The starting design is an 89-residue minibinder that rests mainly by its second helix on a DsrE/DsrF-like family protein from Knoellia sp. DB2414S.

Target sequence: MSTATTRAEDEVGVVIHLDEDTSGKFEAVLRNVGHLLDELDRSPVELVAHGPGVAVMLRSNPHAGTVQDLRDRGLSLVACGNTLARMDIAPQELAPGVSVASSGLGQLVRRQRQGWSYVRP

Starting binder sequence: SRFGGREPLSAEEIDELSDAFARDLASILSGEAILRHHRLRKRLKRRAGSISLREMLGEFRAFLRELGIPERDFRRAARAVERAARRMQ

Structure prediction before any mutation:
């Protein structure tokens, strides 16, 4: 049995796909994540970013304070490794607690195969 | 004061001033603009020890002009950077 007893291996959550970079998009997505965390009692919420969306996961991101607040409330962050490599972003340039998947699309598929709800806000 | 005397900025000072700049503009910067600002910050940090506040603000102004962001937004963001610089003294 896993030592992480507060999270069962079969727990099903919501995976959120962020790949757009329009002005105001990050604020809107982060606000919607906050609403989901409020509405979905104890369900995992995971944000997967690829393409321009990875900017939300930079340590230097101007929304970093909001991102950290959401992490404190249980949000998981996953960045697309292929995007990071293509954009020459080193791991130390990422915000604390960001996990890296080999590809963002692969992570989205894996979560959906696990029964997670897919949302693209 | 140090910044009024045109003293070079450290890498840490460049980071703090770049943060103040980006935070002031957070509601209008796209994800692509955030990525471009991140790359600009890296270039400026390679000039740590030789770049002044005046020069860095010039780079920020050029950056916003390239994005088509109005001069009034640069002036507001520049004031935020200048306030941050004064707190470092």
């Amino acid at each position: 049995m896993s030592t992480a007893t507060t999270r069962a291996e079969d727990e099903v959550g919501v995976v959120i796909h962020l790949d757009e970079d329009t002005s105001g998009k990050f604020e809107a997505v982060l606000r919607n994540v906050g609403h989901l965390l409020d509405e979905l009692d104890r369900s995992p919420v995971e944000l997967v970013a690829h393409g321009p969306g990875v900017a939300v996961m930079l340590r230097s991101n101007p929304h970093a304070g909001t991102v950290q607040d959401l992490r404190d409330r249980g949000l998981s962050l996953v960045a697309c490794g292929n995007t990071l490599a293509r954009m020459d972003i080193a791991p130390q340039e990422l915000a604390p607690g960001v996990s890296v998947a080999s590809s963002g699309l692969g992570q989205l598929v894996r979560r959906q195969r696990q029964g997670w709800s897919y949302v693209r806000p | 004061s140090r910044f009024g005397g045109r003293e070079p900025l450290s890498a840490e000072e460049i980071d703090e001033l770049s943060d103040a700049f980006a935070r002031d503009l957070a509601s209008i910067l796209s994800g692509e603009a955030i990525l471009r600002h991140h790359r600009l910050r890296k270039r400026l940090k390679r000039r740590a020890g030789s770049i002044s506040l005046r020069e860095m603000l010039g780079e920020f102004r050029a950056f916003l002009r390239e994005l088509g962001i109005p001069e009034r937004d640069f002036r507001r963001a520049a004031r935020a950077v200048e306030r941050a610089a004064r707190r470092m003294q």

On helix 2, binder Ile34 and Leu35 lie against a nonpolar patch formed by target Phe26, Pro52, Ala55, Pro62 and Met87. Farther along, binder His38 and Lys42 make polar contacts with target Glu93. Helix 1 and the connecting loop meet the target loops around Ser23 and Pro62. All structures and binding effects here are computed, not measured, and may be mistaken.

## Mutant 1: His38Ile

Q: What happens when binder helix 2 takes the mutation His38Ile?

A: The result is a large predicted loss. His38 lies against target Leu58 and Glu93 and hydrogen-bonds to Ser60 and Glu93, whereas the mutant cannot be placed reliably on the target. Isoleucine's side chain forms no hydrogen bonds, which probably removes an anchor.

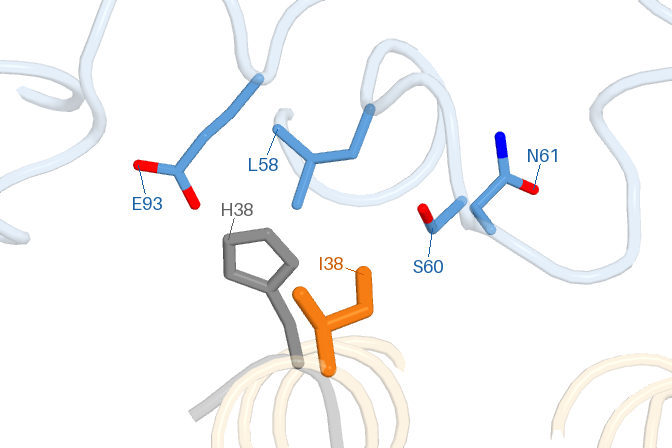
His38Ile, with the old side chain in gray, the new one in orange and target Leu58, Ser60, Asn61 and Glu93 in blue. Dashes in these pictures mark polar contacts in a single prediction; the text follows the consensus of the predictions, so the two can differ.

## Mutant 2: Leu29Lys

Q: How does Leu29Lys fare in the binder's connecting loop?

A: It gives a predicted loss. Leucine only grazes target Ser23, while lysine rests on target Pro62 and His63 and makes a backbone hydrogen bond to His63. However, binder Ala22 leaves Pro62, and binder Ala26 and Ile28 lose their backbone hydrogen bonds to the target. The new contacts may be worth less than those they displace.

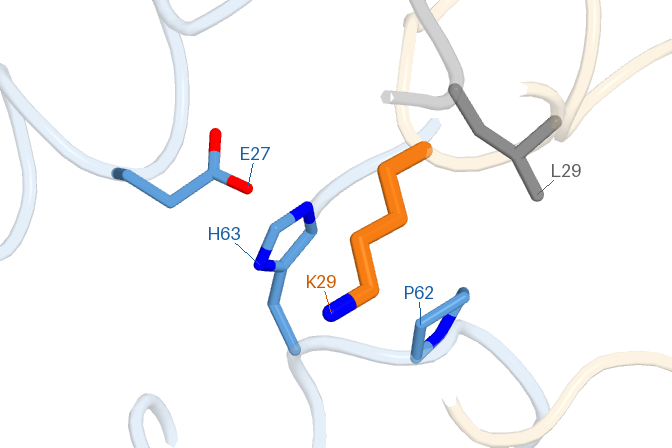
Leu29Lys beside target Glu27, Pro62 and His63.

## Mutant 3: His38Pro

Q: What does His38Pro do in helix 2?

A: A large predicted loss follows, and no dependable binding arrangement emerges. Like isoleucine, proline cannot replace histidine's hydrogen bonds to target Ser60 and Glu93, the likely shared cause. It may also distort the helix.

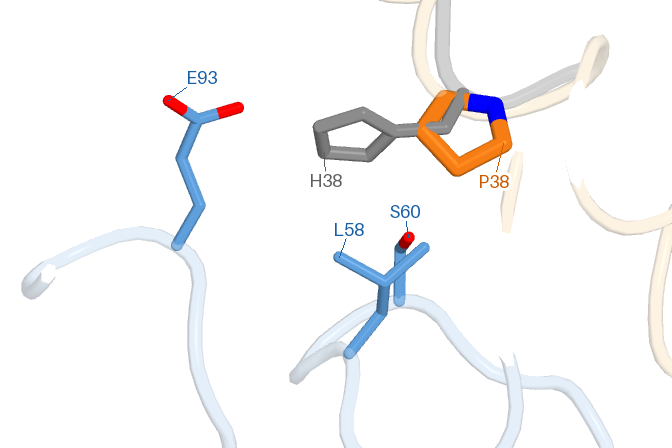
His38Pro laid onto the earlier design's pose, with target Leu58, Ser60 and Glu93.

## Mutant 4: Ile34Val

Q: Ile34Val shortens a helix 2 side chain by one carbon. What is the effect?

A: The effect is a predicted loss. Valine keeps isoleucine's contacts with target Ala55 and Pro62 but no longer reaches Phe26. Binder Ser30 gains a contact with target Asp21, apparently too little to replace nonpolar packing against the aromatic ring.

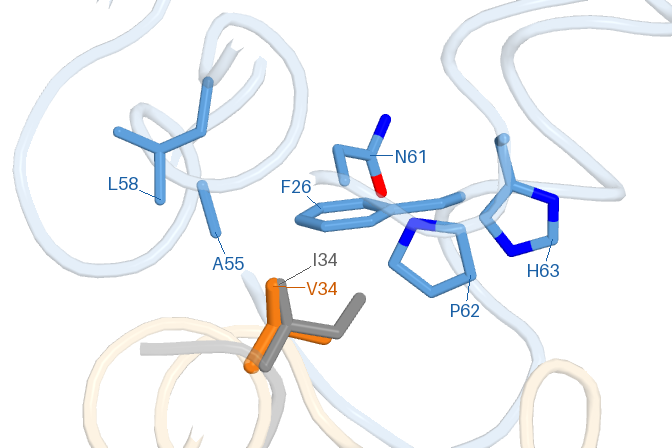
Ile34Val among target Phe26, Ala55, Leu58 and Pro62.

## Mutant 5: Ala22Leu

Q: What comes of Ala22Leu in binder helix 1?

A: Predicted binding is about unchanged. Both side chains touch target Pro62, so the extra bulk finds no new partner. Binder Ala26 loses its backbone hydrogen bond to target His63, with no evident net cost.

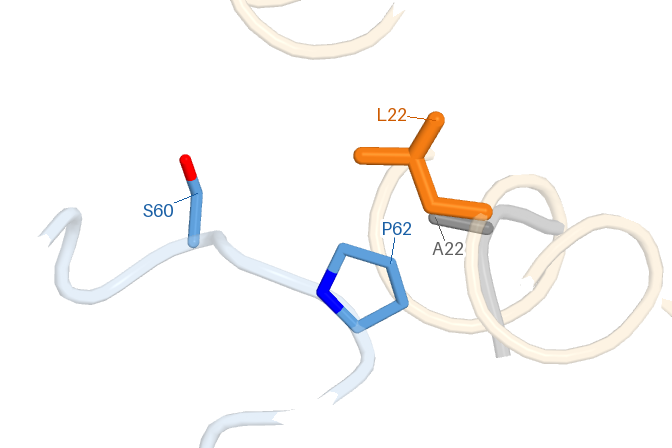
Ala22Leu near target Ser60 and Pro62.

## Mutant 6: Leu35Gly

Q: How does the design respond to Leu35Gly in helix 2?

A: It suffers a large predicted loss. Leucine covers target Pro52, Ala55 and Met87, and with glycine the binder's placement becomes uncertain. Removing the side chain probably leaves this nonpolar site empty, and glycine may loosen the helix too.

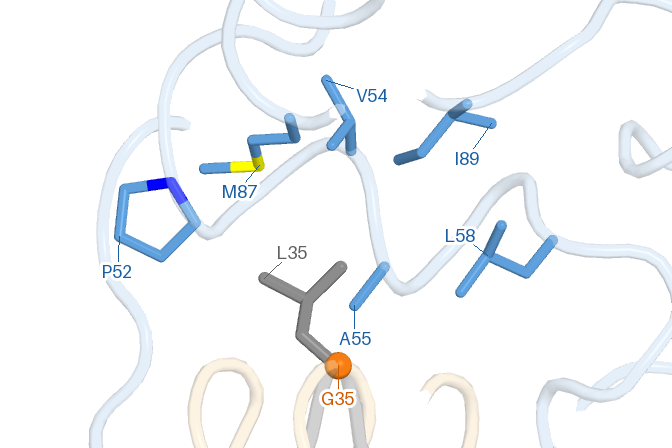
Leu35Gly laid onto the earlier design's pose, with target Pro52, Ala55 and Met87.

## Mutant 7: Leu35Phe

Q: What about an aromatic ring at the same position, Leu35Phe?

A: This is a predicted loss. Phenylalanine keeps target Met87 and reaches Ile89, but gives up Pro52 and Ala55. The ring seems too bulky or too flat to sit where leucine does.

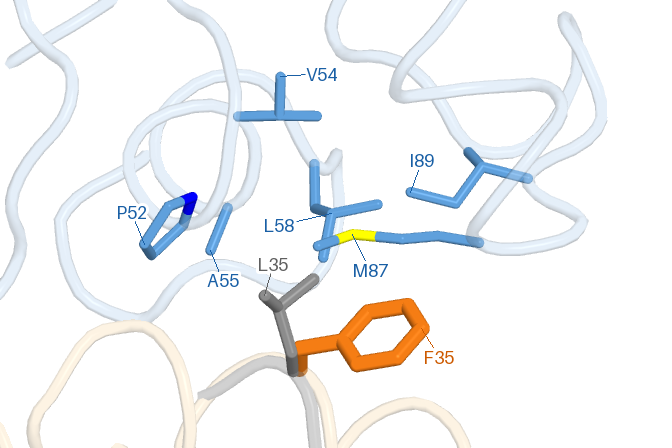
Leu35Phe with target Pro52, Ala55, Met87 and Ile89.

## Mutant 8: Arg41Met

Q: Arg41Met removes a charge from helix 2. What follows?

A: There is no clear predicted gain or loss. Arginine just brushes target Ser60, and methionine settles against it. A nonpolar contact with a small polar residue probably adds little, and the charge seems dispensable.

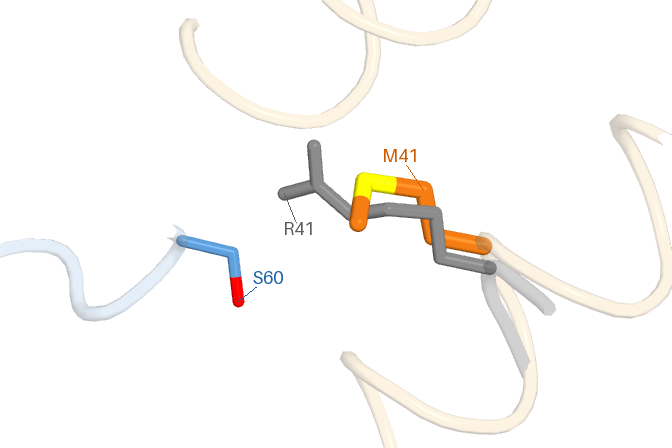
Arg41Met next to target Ser60.

## Mutant 9: Arg41Pro

Q: And what does Arg41Pro do there?

A: It brings a large predicted loss, leaving no convincing fit to the target. Since arginine hardly meets target Ser60 and methionine is tolerated, the backbone is the likely cause. Proline lacks the amide hydrogen a helix uses and may disturb neighbouring binder His38 and Lys42.

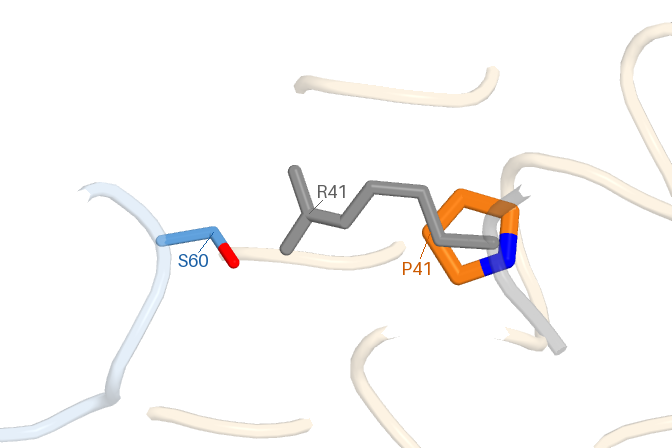
Arg41Pro next to target Ser60.

## Mutant 10: Leu35Val

Q: How does Leu35Val, a smaller branched side chain in helix 2, compare?

A: It shows a predicted loss. Leucine's packing on target Pro52, Ala55 and Met87 gives way to glancing contact with Ala55 and Leu58, suggesting valine is too short. The loss comes even though binder Ile34 now touches target Asn61 and binder Arg39 hydrogen-bonds to the backbone of target Met87.

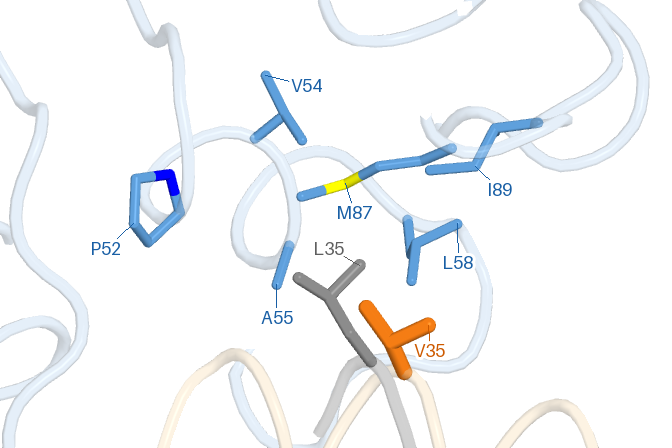
Leu35Val with target Pro52, Ala55, Leu58 and Met87.

## Mutant 11: Leu35Ile

Q: Leu35Ile keeps the side chain's size but moves its branch. What results?

A: A large predicted gain makes this the best design so far, and Ile35 is carried forward. Isoleucine holds target Ala55 and Met87, though not Pro52. Binder Ile34 and Arg39 gain the same contacts as with valine, while binder Ile28 loses its hydrogen bond to target Ser23 and binder Gly31 its backbone-to-backbone bond with target Asp21.

Isoleucine may suit the site by branching near the backbone, like valine, while still reaching Met87. The contacts alone do not explain the size of the gain.

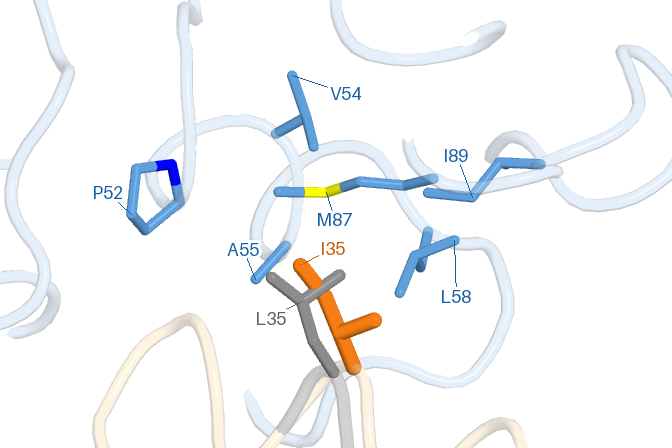
Leu35Ile with target Pro52, Ala55, Leu58 and Met87.

## Mutant 12: Ala26Gly

Q: With Ile35 in place, what does Ala26Gly do in helix 1?

A: The outcome is a predicted loss. The backbone hydrogen bond to target His63 survives, but the contact with target Pro62 disappears. Alanine's methyl group probably helps both by touching that ring and by steadying the helix.

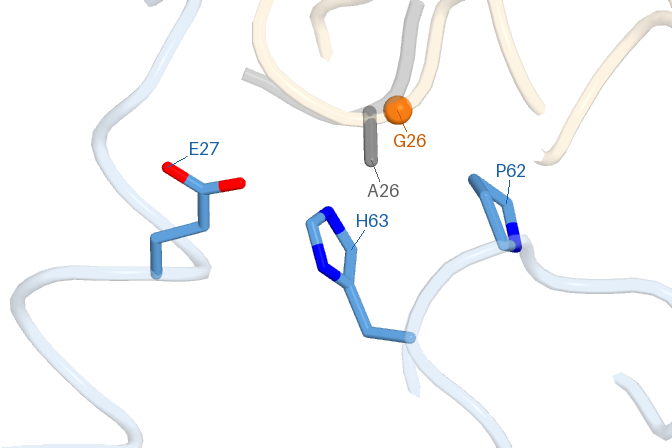
Ala26Gly beside target Glu27, Pro62 and His63.

## Mutant 13: Arg39Tyr

Q: How does Arg39Tyr in helix 2 turn out?

A: Against the best design so far, it is a predicted loss. Both residues hydrogen-bond to the backbone of target Met87. Binder Ser27, Ile28 and Gly31 gain backbone hydrogen bonds to target Ser23 or Asp21, while binder Glu32 loses one to Asp21. These changes offer no clear explanation.

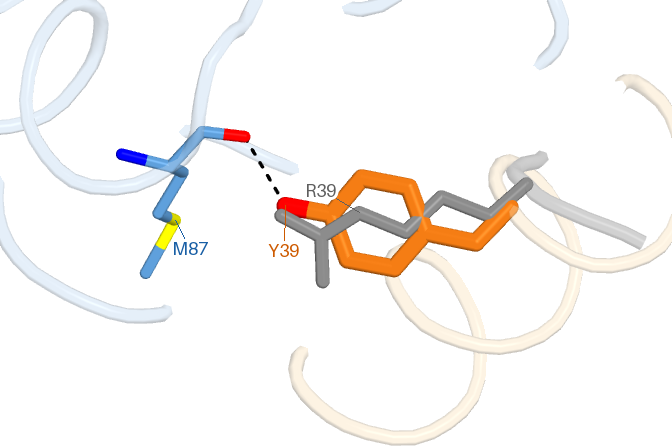
Arg39Tyr next to target Met87.

## Mutant 14: Gly31Pro

Q: What is the effect of Gly31Pro at the start of helix 2?

A: It yields a predicted gain, and Pro31 joins Ile35 in the best design so far. Glycine offers a backbone hydrogen bond to target Asp21, whereas proline nestles against target Asp21, Thr22, Phe26 and Pro52. Binder Ile28 regains its bond to target Ser23 and binder Ser30 bonds to Asp21, though binder Ile34 leaves target Asn61.

A helix's first turn does not need the amide hydrogen that proline lacks, so the ring can probably add packing and rigidity here without disruption.

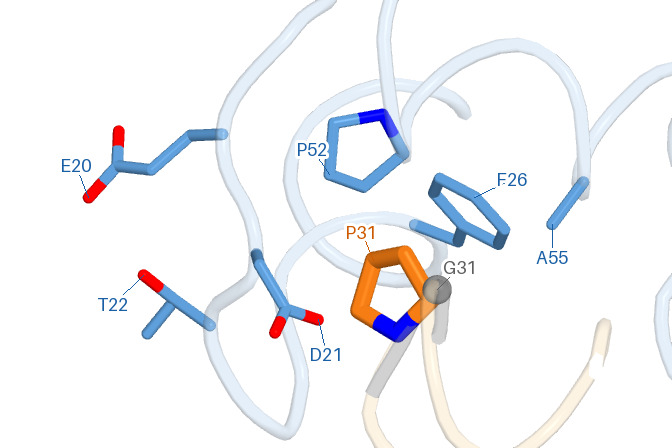
Gly31Pro among target Asp21, Thr22, Phe26 and Pro52.

## Mutant 15: Lys42Glu

Q: Lys42Glu reverses a charge on helix 2. How does it fare?

A: The reversal produces a predicted loss. Lysine forms a salt bridge with target Glu93, while glutamate finds no lasting partner and is probably repelled. Binder Arg39 picks up a salt bridge to Glu93 and a hydrogen bond to the backbone of target Asp88, apparently without making up the difference.

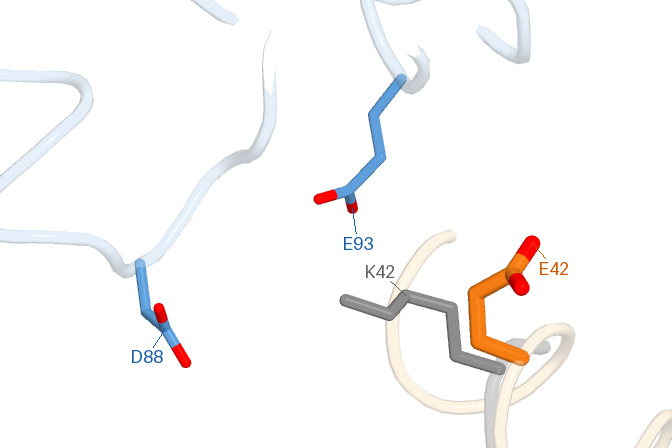
Lys42Glu near target Asp88 and Glu93.

## Mutant 16: Arg23Lys

Q: What happens with Arg23Lys in helix 1?

A: Predicted binding stays about level. Both residues are positive and only skim target Pro62, so the interface hardly changes.

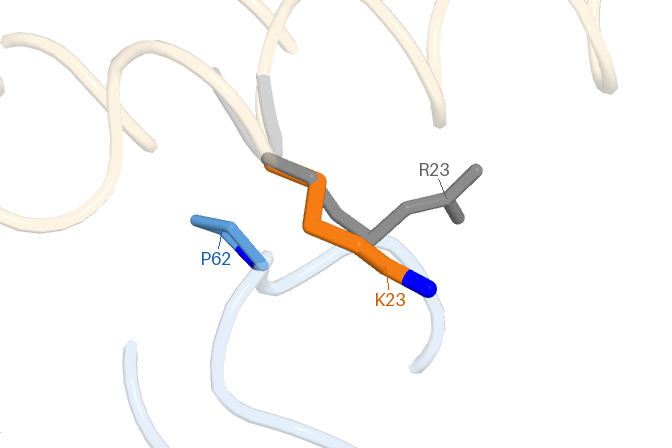
Arg23Lys near target Pro62.

## Mutant 17: Ser30Thr

Q: Ser30Thr adds a methyl group in the binder's loop. What does it do?

A: The mutation is roughly neutral for predicted binding and is not kept. Threonine retains the hydrogen bond to target Asp21 and adds packing against Asp21, Thr22 and Ser23. Binder Ile28 loses its bond to target Ser23, so the changes may cancel.

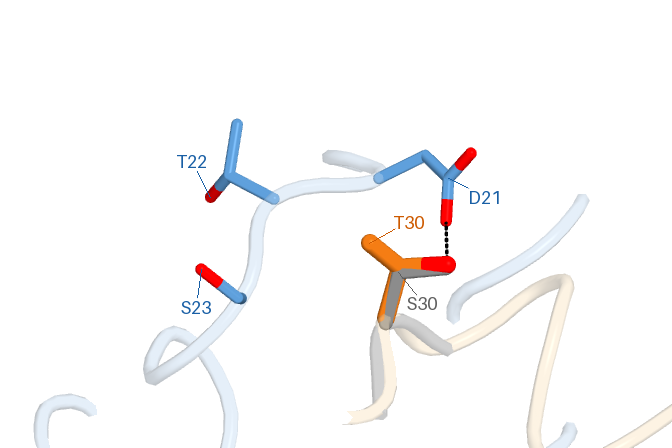
Ser30Thr beside target Asp21, Thr22 and Ser23.

## The final design

The best design overall carries Leu35Ile and Gly31Pro. It shows a large predicted gain over the start, and its interface is modelled with confidence.

Final binder sequence: SRFGGREPLSAEEIDELSDAFARDLASILSPEAIIRHHRLRKRLKRRAGSISLREMLGEFRAFLRELGIPERDFRRAARAVERAARRMQ

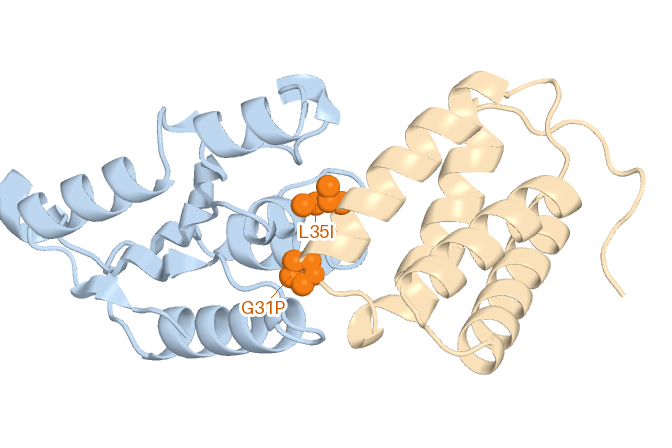
The final complex, with the target in pale blue, the binder in pale orange and the changed side chains, Pro31 and Ile35, as orange spheres.

## What this target wants

The predictions favor a binder whose helix 2 fits closely to the target's nonpolar patch. That means proline at binder position 31 against target Phe26 and Pro52, isoleucine at 34 reaching Phe26, and isoleucine at 35, which in the final design touches Pro52, Ala55 and Met87. They also favor polar anchors: binder His38 hydrogen-bonding to target Ser60 and Glu93, and positive binder Lys42 pairing with Glu93. In support, alanine is preferred to glycine at binder position 26, and arginine to tyrosine at 39.

Binder positions 22, 23, 30 and 41 each tolerate a substitution without predicted benefit. The predictions argue against shrinking the side chains at 26, 34 or 35, placing phenylalanine at 35 or lysine at 29, giving up the hydrogen bonds at 38, making 42 negative, and putting proline within helix 2 at 38 or 41.